Scientist: The target is the ATP-cone domain-containing protein from a Candidatus Saccharibacteria bacterium.
Target sequence: MNEPHVLKRKTGQPEKFDALKLHSSIVAACLAVRAHDGEAHITAERVCRHVLDWLTTKSEVTSADIRRIAATHLSNYHSEAGYMYEHHSLMV
Starting design, a nanobody numbered sequentially from its first residue: DVQLVESGGGLVQPGGSLRLSCAASESIAGIPALAWYRQGPGEQRELVAVIFGETYTYYADSVKGRFTISRDNAKNMVYLLMSNLRPEDTAVYYCNRDPNGPWGQGTQVTVSS

Here is the predicted structure of the unmutated complex.
């Protein structure tokens, strides 16, 4: 399966997709809303699978697109974590 | 916290194979994701492979079909089996659980005739 071209939202510059960083960021969001450690890791794995499956259908995405899709799936498992993740990804 | 020590690198000819090992100082059974990264000369460190849980794997396009990540929780080991090696695979390889570090010393793989 082909890895998509990922672009930074603000600059449009290419960047490497890092599935471990995605997973870690989802775990952090779950822990921030007091999810149990085991639950956080299971949820993060499931959300990562959804995002990775989605990415196989795309040739080019932004990092913001990836975070938005991750937040959507995370909200299906844990609405507070999904909200936290989405707002953490907003531009500053 | 958990120390990860890489080994198994070396000099190999194009088309050759190597198996990298990553020894953990503590149990890895509870670690939900483990990865191999590499950094070539003058390049940024890049993700090579991840194993999520015990069975779900992700590979960079540049190594798909040639590299296999696995874990052995009983031995507290993570492995990277590399086959059909190319000169562009030359890099220091790192085992990691946290993309923000800390990083080990890594193990050098050099693919050259």
């Amino acid at each position: 399966m082909n890895e998509p071209h990922v672009l930074k939202r603000k600059t449009g510059q290419p960047e490497k997709f890092d599935a471990l960083k995605l997973h870690s960021s989802i775990v952090a969001a779950c822990l921030a809303v007091r999810a149990h450690d085991g639950e956080a890791h299971i949820t993060a794995e499931r959300v990562c699978r959804h995002v990775l499956d989605w990415l196989t259908t795309k040739s080019e995405v932004t990092s913001a697109d990836i975070r938005r899709i991750a937040a959507t799936h995370l909200s299906n498992y844990h609405s507070e974590a999904g909200y936290m993740y989405e707002h953490h990804s907003l531009m500053v | 916290d958990v120390q990860l020590v890489e080994s198994g690198g070396g000099l190999v000819q194009p088309g050759g194979s190597l198996r990298l090992s990553c020894a953990a100082s503590e149990s890895i059974a509870g670690i939900p994701a483990l990865a191999w990264y590499r950094q070539g000369p003058g390049e940024q460190r890049e993700l090579v492979a991840v194993i999520f849980g015990e069975t779900y794997t992700y590979y960079a396009d540049s190594v798909k079909g040639r590299f296999t990540i696995s874990r052995d929780n009983a031995k507290n080991m993570v492995y990277l089996l590399m086959s059909n090696l190319r000169p562009e695979d030359t890099a220091v390889y790192y085992c990691n659980r946290d993309p923000n570090g800390p990083w080990g010393q890594g193990t050098q793989v050099t693919v050259s005739s």
Every structure and binding outcome here is computed from modelled complexes of the two chains; none is measured. The first edit is Y56E, in CDR2. How does it compare with the starting design?

Colleague: It ranks worse in the predictions, so the starting design remains the working design. Y56 lies against the target's R49 and L52, both on a helix. E56 has no reliably modelled position there. E has the opposite charge to R49, but that doesn't appear to make up for losing a large, mostly nonpolar ring.

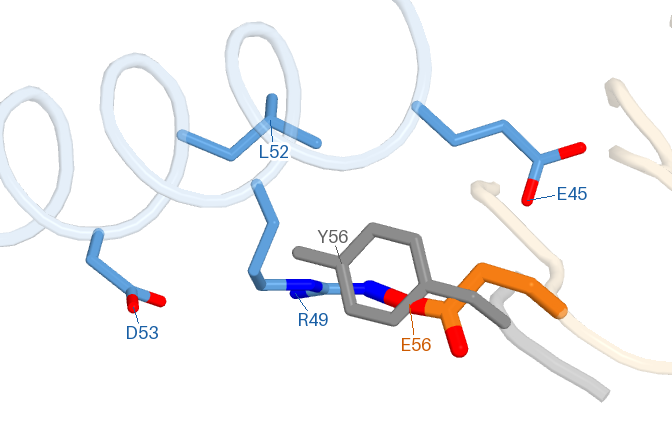
Y56E, with the old side chain in gray, the new one in orange and the target's E45, R49, L52 and D53 in blue. Here and below, any dashes link polar atoms that lie close in one sampled model; some don't hold up in repeat predictions, and the text doesn't count them.

Scientist: Next is F52K, also in CDR2. What does a long, positively charged chain do in place of that ring?

Colleague: Predicted affinity decreases sharply, and F52 stays. The phenylalanine covers the target's A19, H23 and E45, while the model can't settle on a placement for K52. The target's E45 could in principle attract a lysine, but the likelier story is that a charged side chain is a poor substitute for a nonpolar ring in this contact.

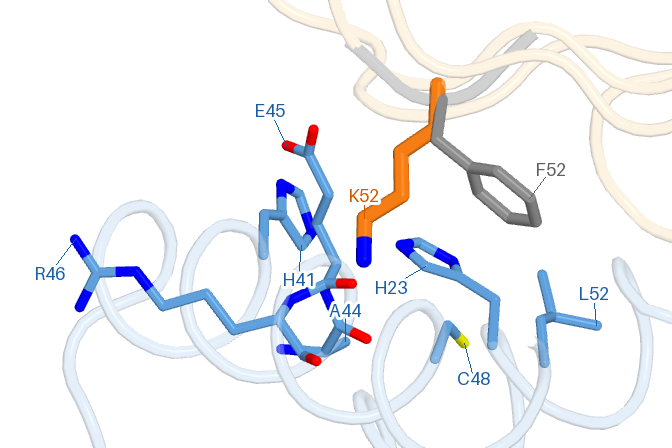
F52K laid onto the earlier design's pose, near the target's H23, H41, A44, E45, R46, C48 and L52.

Scientist: V50K puts the same kind of charge at another CDR2 position. What happens to the small valine's contact?

Colleague: The modelled interface deteriorates badly, so V50 is kept. The valine sits against the target's L20, one nonpolar side chain on another. K50 has no dependable position in the model. Probably the lysine's charge and extra length both count against it beside a leucine.

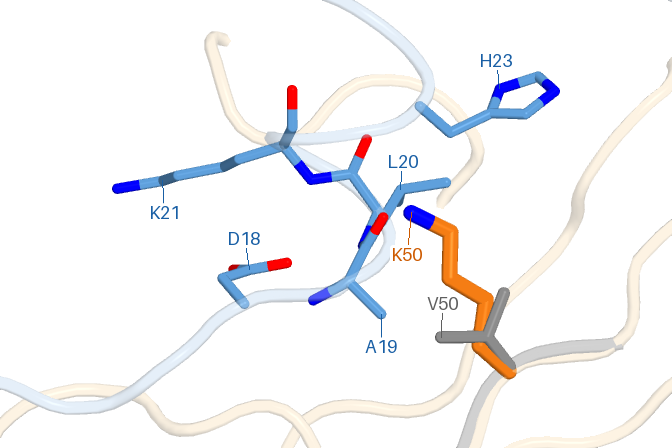
V50K laid onto the earlier design's pose, with the target's D18, A19, L20, K21 and H23.

Scientist: Back to position 56, this time with Y56S, which is small and uncharged. Does that change the picture?

Colleague: This design is expected to reduce affinity by a large margin, and the working design keeps Y56. The tyrosine's contacts with the target's R49 and L52 have no trustworthy replacement from S56. Serine is small and polar, so it presumably offers too little nonpolar surface to stand in for the ring.

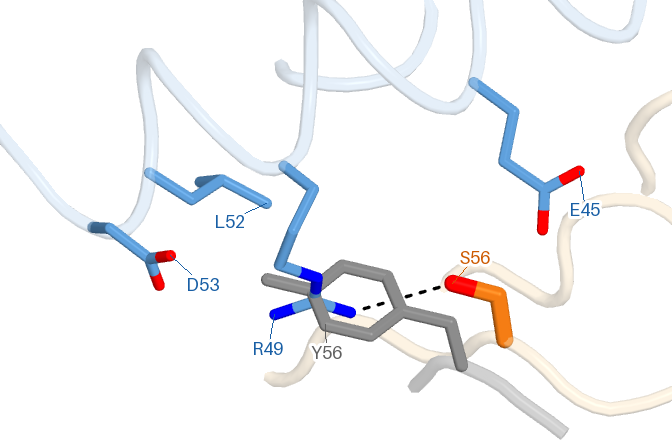
Y56S, shown with the target's E45, R49, L52 and D53.

Scientist: G30R is in CDR1. Glycine has no side chain, and arginine has a long one. What does the added reach do?

Colleague: Predicted affinity is essentially unchanged, and the edit isn't carried forward. G30 only grazes the target's H41, and R30 finds no lasting contact with the target at all. The simplest inference is that this position lies at the margin of the interface, where there is little to gain or lose.

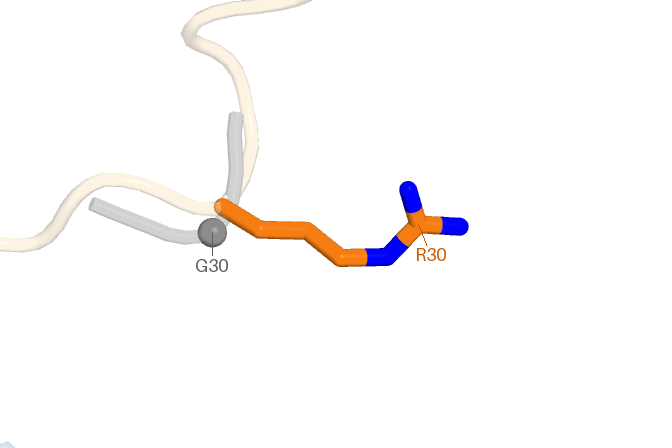
G30R, where no target residue is close enough to be drawn.

Scientist: P99R moves to CDR3. How does arginine do in place of that proline?

Colleague: It ranks worse in the predictions, and P99 stays. The proline rests against the target's L20, K21 and S24 on a helix. R99 can't be placed with confidence. One plausible reason is charge: an arginine here comes near the target's K21, which is also positive.

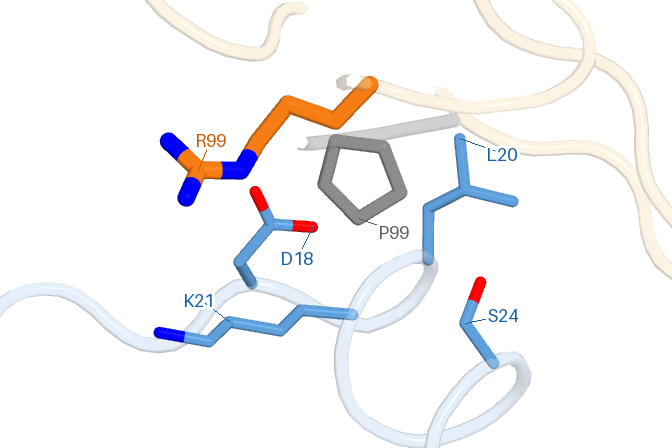
P99R, with the target's D18, L20, K21 and S24.

Scientist: Now two edits together, Y56N/P99K. One puts a polar amide in CDR2, the other a lysine in CDR3. What is the combined result?

Colleague: The modelled interface is far worse, so neither edit is kept. Y56 loses its hold on the target's R49 and L52, P99 loses L20, K21 and S24, and the model gives neither new side chain a secure position. A polar group at 56 and a positive charge near the target's K21 could each contribute, but this design can't divide the blame.

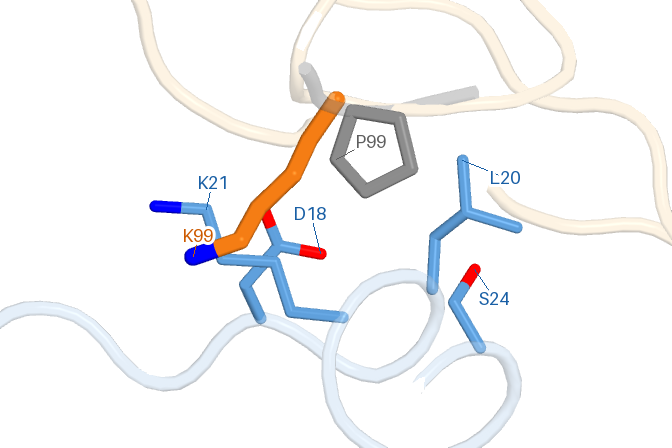
P99K from the double edit, laid onto the earlier design's pose, with the target's D18, L20, K21 and S24.

Scientist: Position 56 again, with Y56L. It gives up the ring and the hydroxyl but stays nonpolar. Where does it rank?

Colleague: It ranks better than the working design, and L56 is carried forward. The contacts alone wouldn't suggest it: Y56 touches the target's R49 and L52, while L56 keeps only R49. What separates leucine from E and S at this position is that it is nonpolar and still fairly large, which may be what the site rewards.

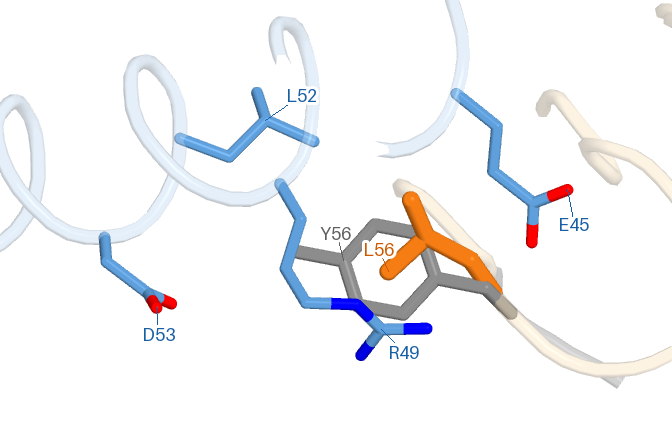
Y56L, with the target's E45, R49, L52 and D53.

Scientist: With L56 in place, F52E brings a negative charge to position 52. How does that compare with the phenylalanine?

Colleague: Predicted affinity falls steeply, and F52 remains. Its contacts with the target's A19, H23 and E45 give way to a glutamate the model can't position. Here the charge matches that of the target's E45, which probably hurts. Since K52 also does very badly, charge of either sign seems unwelcome.

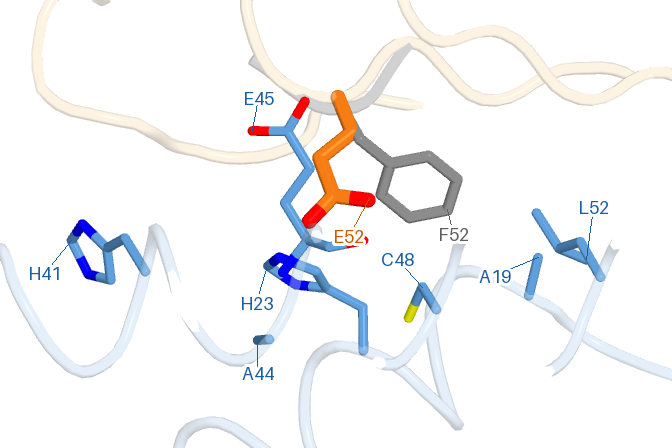
F52E laid onto the earlier design's pose, near the target's A19, H23, H41, A44, E45, C48 and L52.

Scientist: Y58H, also in CDR2, trades one aromatic ring for a smaller, more polar one. What does it cost or gain?

Colleague: Neither, to any clear degree: the design ranks about level with the working design, which keeps Y58. The tyrosine hydrogen-bonds to the target's E3 and covers F17, A19 and L52. H58 holds on to A19 and L52 only, and the binder's V50 also loses its contact with the target's L20. The contacts don't explain why these losses leave the prediction unmoved.

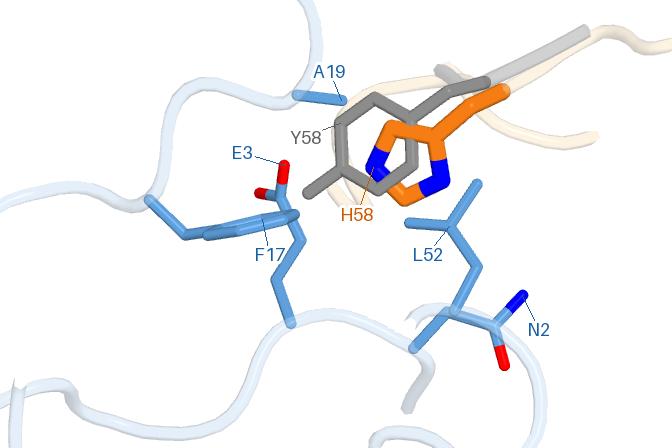
Y58H, with the target's N2, E3, F17, A19 and L52.

Scientist: F52I replaces the ring at 52 with a smaller, branched, nonpolar side chain. What does the prediction say?

Colleague: It is expected to enhance affinity substantially, and I52 joins L56 in the working design. F52 touches the target's A19, H23 and E45; I52 gives up A19, keeps the other two and adds C48. Nearby, L56 now reaches C48 and L52 as well, and K64 bonds to the backbone of the target's M1, though the binder's L47 loses A19. The isoleucine, being less bulky, may let this nonpolar patch fit together more closely.

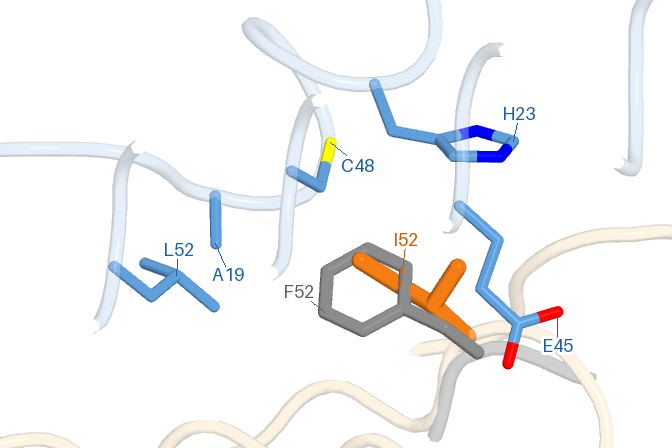
F52I, with the target's A19, H23, E45, C48 and L52.

Scientist: The next design pairs N96M/R97Y in CDR3. Asparagine becomes methionine, and arginine becomes tyrosine. How does the pair fare?

Colleague: The pair ranks better, and both edits enter the working design. The contacts don't say why: N96 and R97 each only brush the target's L20, and so do M96 and Y97. Both new side chains are less polar, but the edits arrive together, so neither can be credited alone.

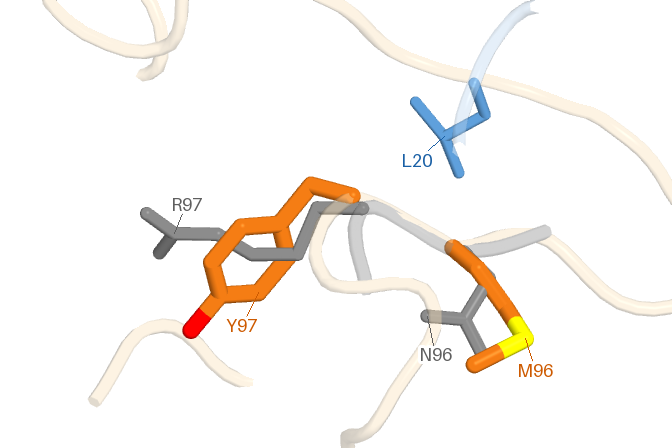
N96M/R97Y, with the target's L20.

Scientist: P32S/L56R changes CDR1 and CDR2 at once. What happens when proline becomes serine and the leucine at 56 becomes arginine?

Colleague: The modelled interface deteriorates severely, and both edits are dropped. P32 lies against the target's H23 and H41, and L56 against C48, R49 and L52; neither replacement has a confident placement. An arginine facing the target's R49 sets like charges together, a likely problem, but the share due to P32S remains unknown.

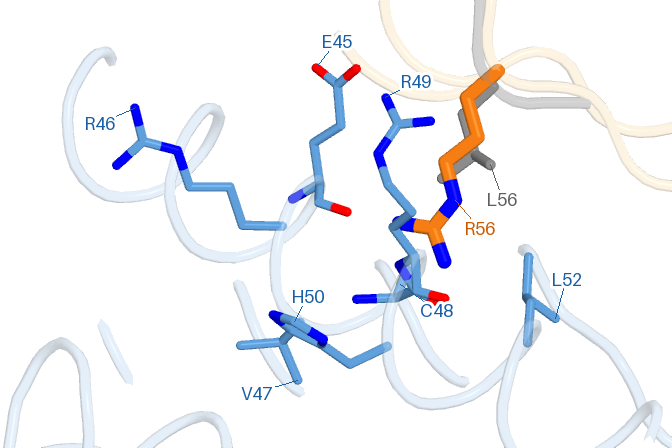
L56R from the double edit, laid onto the earlier design's pose, with the target's E45, R46, V47, C48, R49, H50 and L52.

Scientist: Y58E revisits position 58 with a negative charge. Does it behave like the histidine?

Colleague: No, predicted affinity decreases this time, and Y58 stays. Of the tyrosine's contacts with the target's E3, F17, A19 and L52, E58 retains only L52, and the binder's V50 loses A19. A glutamate near the target's E3 puts two negative charges close together, which probably explains part of the drop.

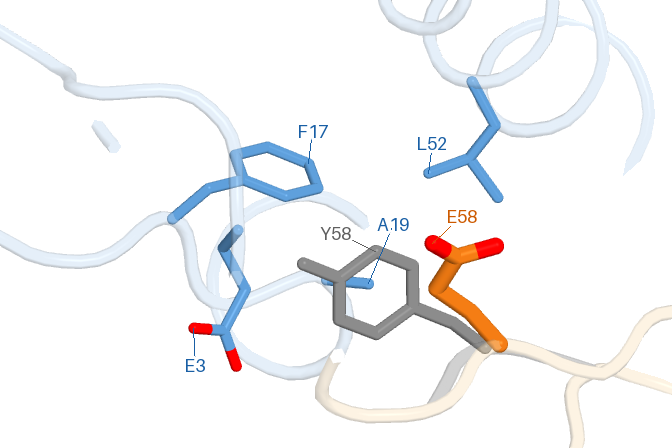
Y58E, with the target's E3, F17, A19 and L52.

Scientist: G30D/V50R combines a negative charge in CDR1 with a positive one in CDR2. Where does that leave the design?

Colleague: Far behind the working design in predicted affinity, so G30 and V50 both remain. G30 merely skims the target's H41, whereas V50 sits against A19 and L20. Neither D30 nor R50 is modelled with confidence. A charged arginine against those two nonpolar residues is a reasonable suspect, especially as K50 fails too, but the pair doesn't isolate it.

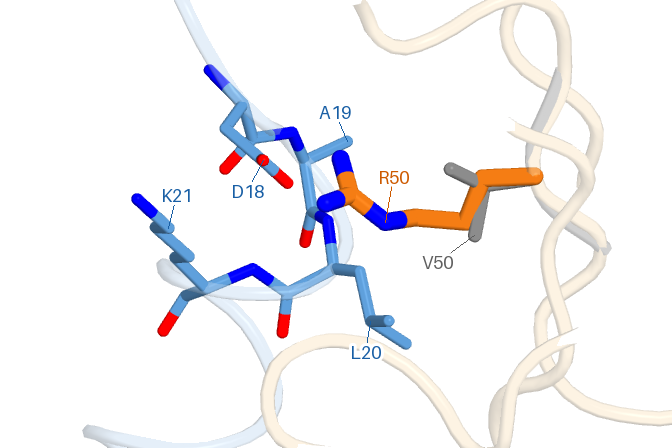
V50R from the double edit, laid onto the earlier design's pose, with the target's D18, A19, L20 and K21.

Scientist: A33G/Y97R trims a CDR1 alanine to glycine and returns position 97 to arginine, with M96 still in place. What is the outcome?

Colleague: The design ranks worse, and A33 and Y97 are kept. A33 rests on the target's H23, while G33 just skims H23 and L20. At 97, tyrosine and arginine alike only graze L20. Glycine's missing methyl group may weaken the contact with H23, but the two edits can't be separated.

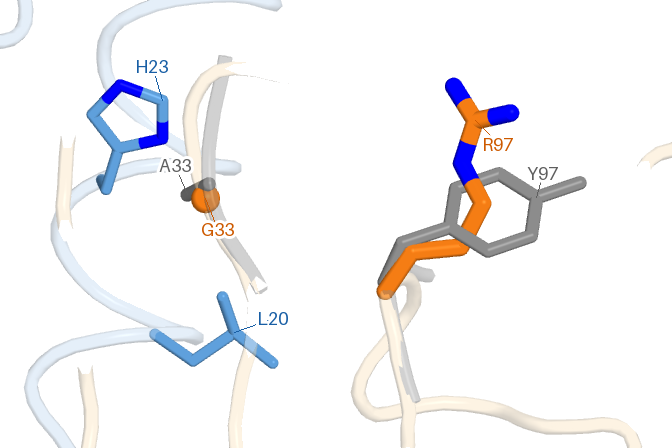
A33G/Y97R, with the target's L20 and H23.

Scientist: So which design stands as the overall best?

Colleague: The one carrying F52I, Y56L, N96M and R97Y, which is predicted to bind far better than the starting design.
Final sequence: DVQLVESGGGLVQPGGSLRLSCAASESIAGIPALAWYRQGPGEQRELVAVIIGETLTYYADSVKGRFTISRDNAKNMVYLLMSNLRPEDTAVYYCMYDPNGPWGQGTQVTVSS

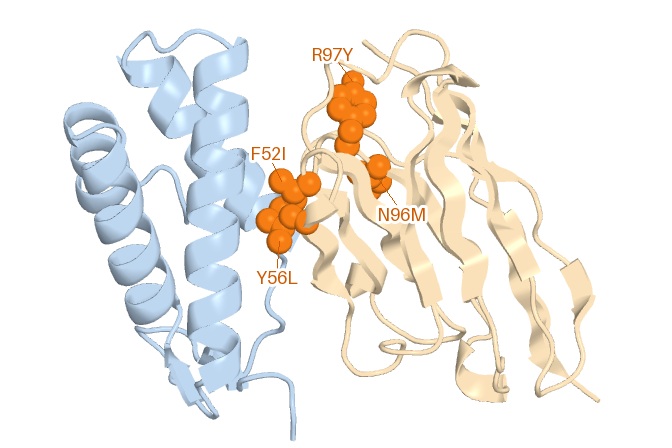
The whole final complex, target pale blue and binder pale orange, with the side chains that differ from the start as orange spheres.

Scientist: What does this target want from a binder?

Colleague: The predictions favor a nonpolar CDR2 set against the target's helices. At 52, isoleucine beats phenylalanine, and lysine and glutamate both do very badly. At 56, leucine beats tyrosine; glutamate and serine lose alone, and asparagine and arginine lose in pairs. At 50, valine suits the target's A19 and L20; lysine fails alone, and arginine fails alongside G30D.

At 58, an aromatic ring looks useful: histidine holds level with tyrosine, while glutamate, close to the target's E3, loses ground.

In CDR3, the predictions favor proline at 99 and advise against positive charge near the target's K21. That rests on arginine alone and on lysine paired with Y56N. M96 and Y97 help as a pair, for reasons the contacts don't show.

In CDR1, P32 and A33 both touch the target's H23 and are best left alone, though each is changed only alongside another edit. Position 30 offers little, since arginine there makes no difference.

Some framework contacts are never tested: Y37 hydrogen-bonds to the target's D18, E46 forms a salt bridge with K16, and D61 bonds to the backbone of E3 despite sitting near that residue's like charge. Keeping them is the cautious choice, not a demonstrated need. Above all, the predictions warn against placing charge in the nonpolar center of CDR2.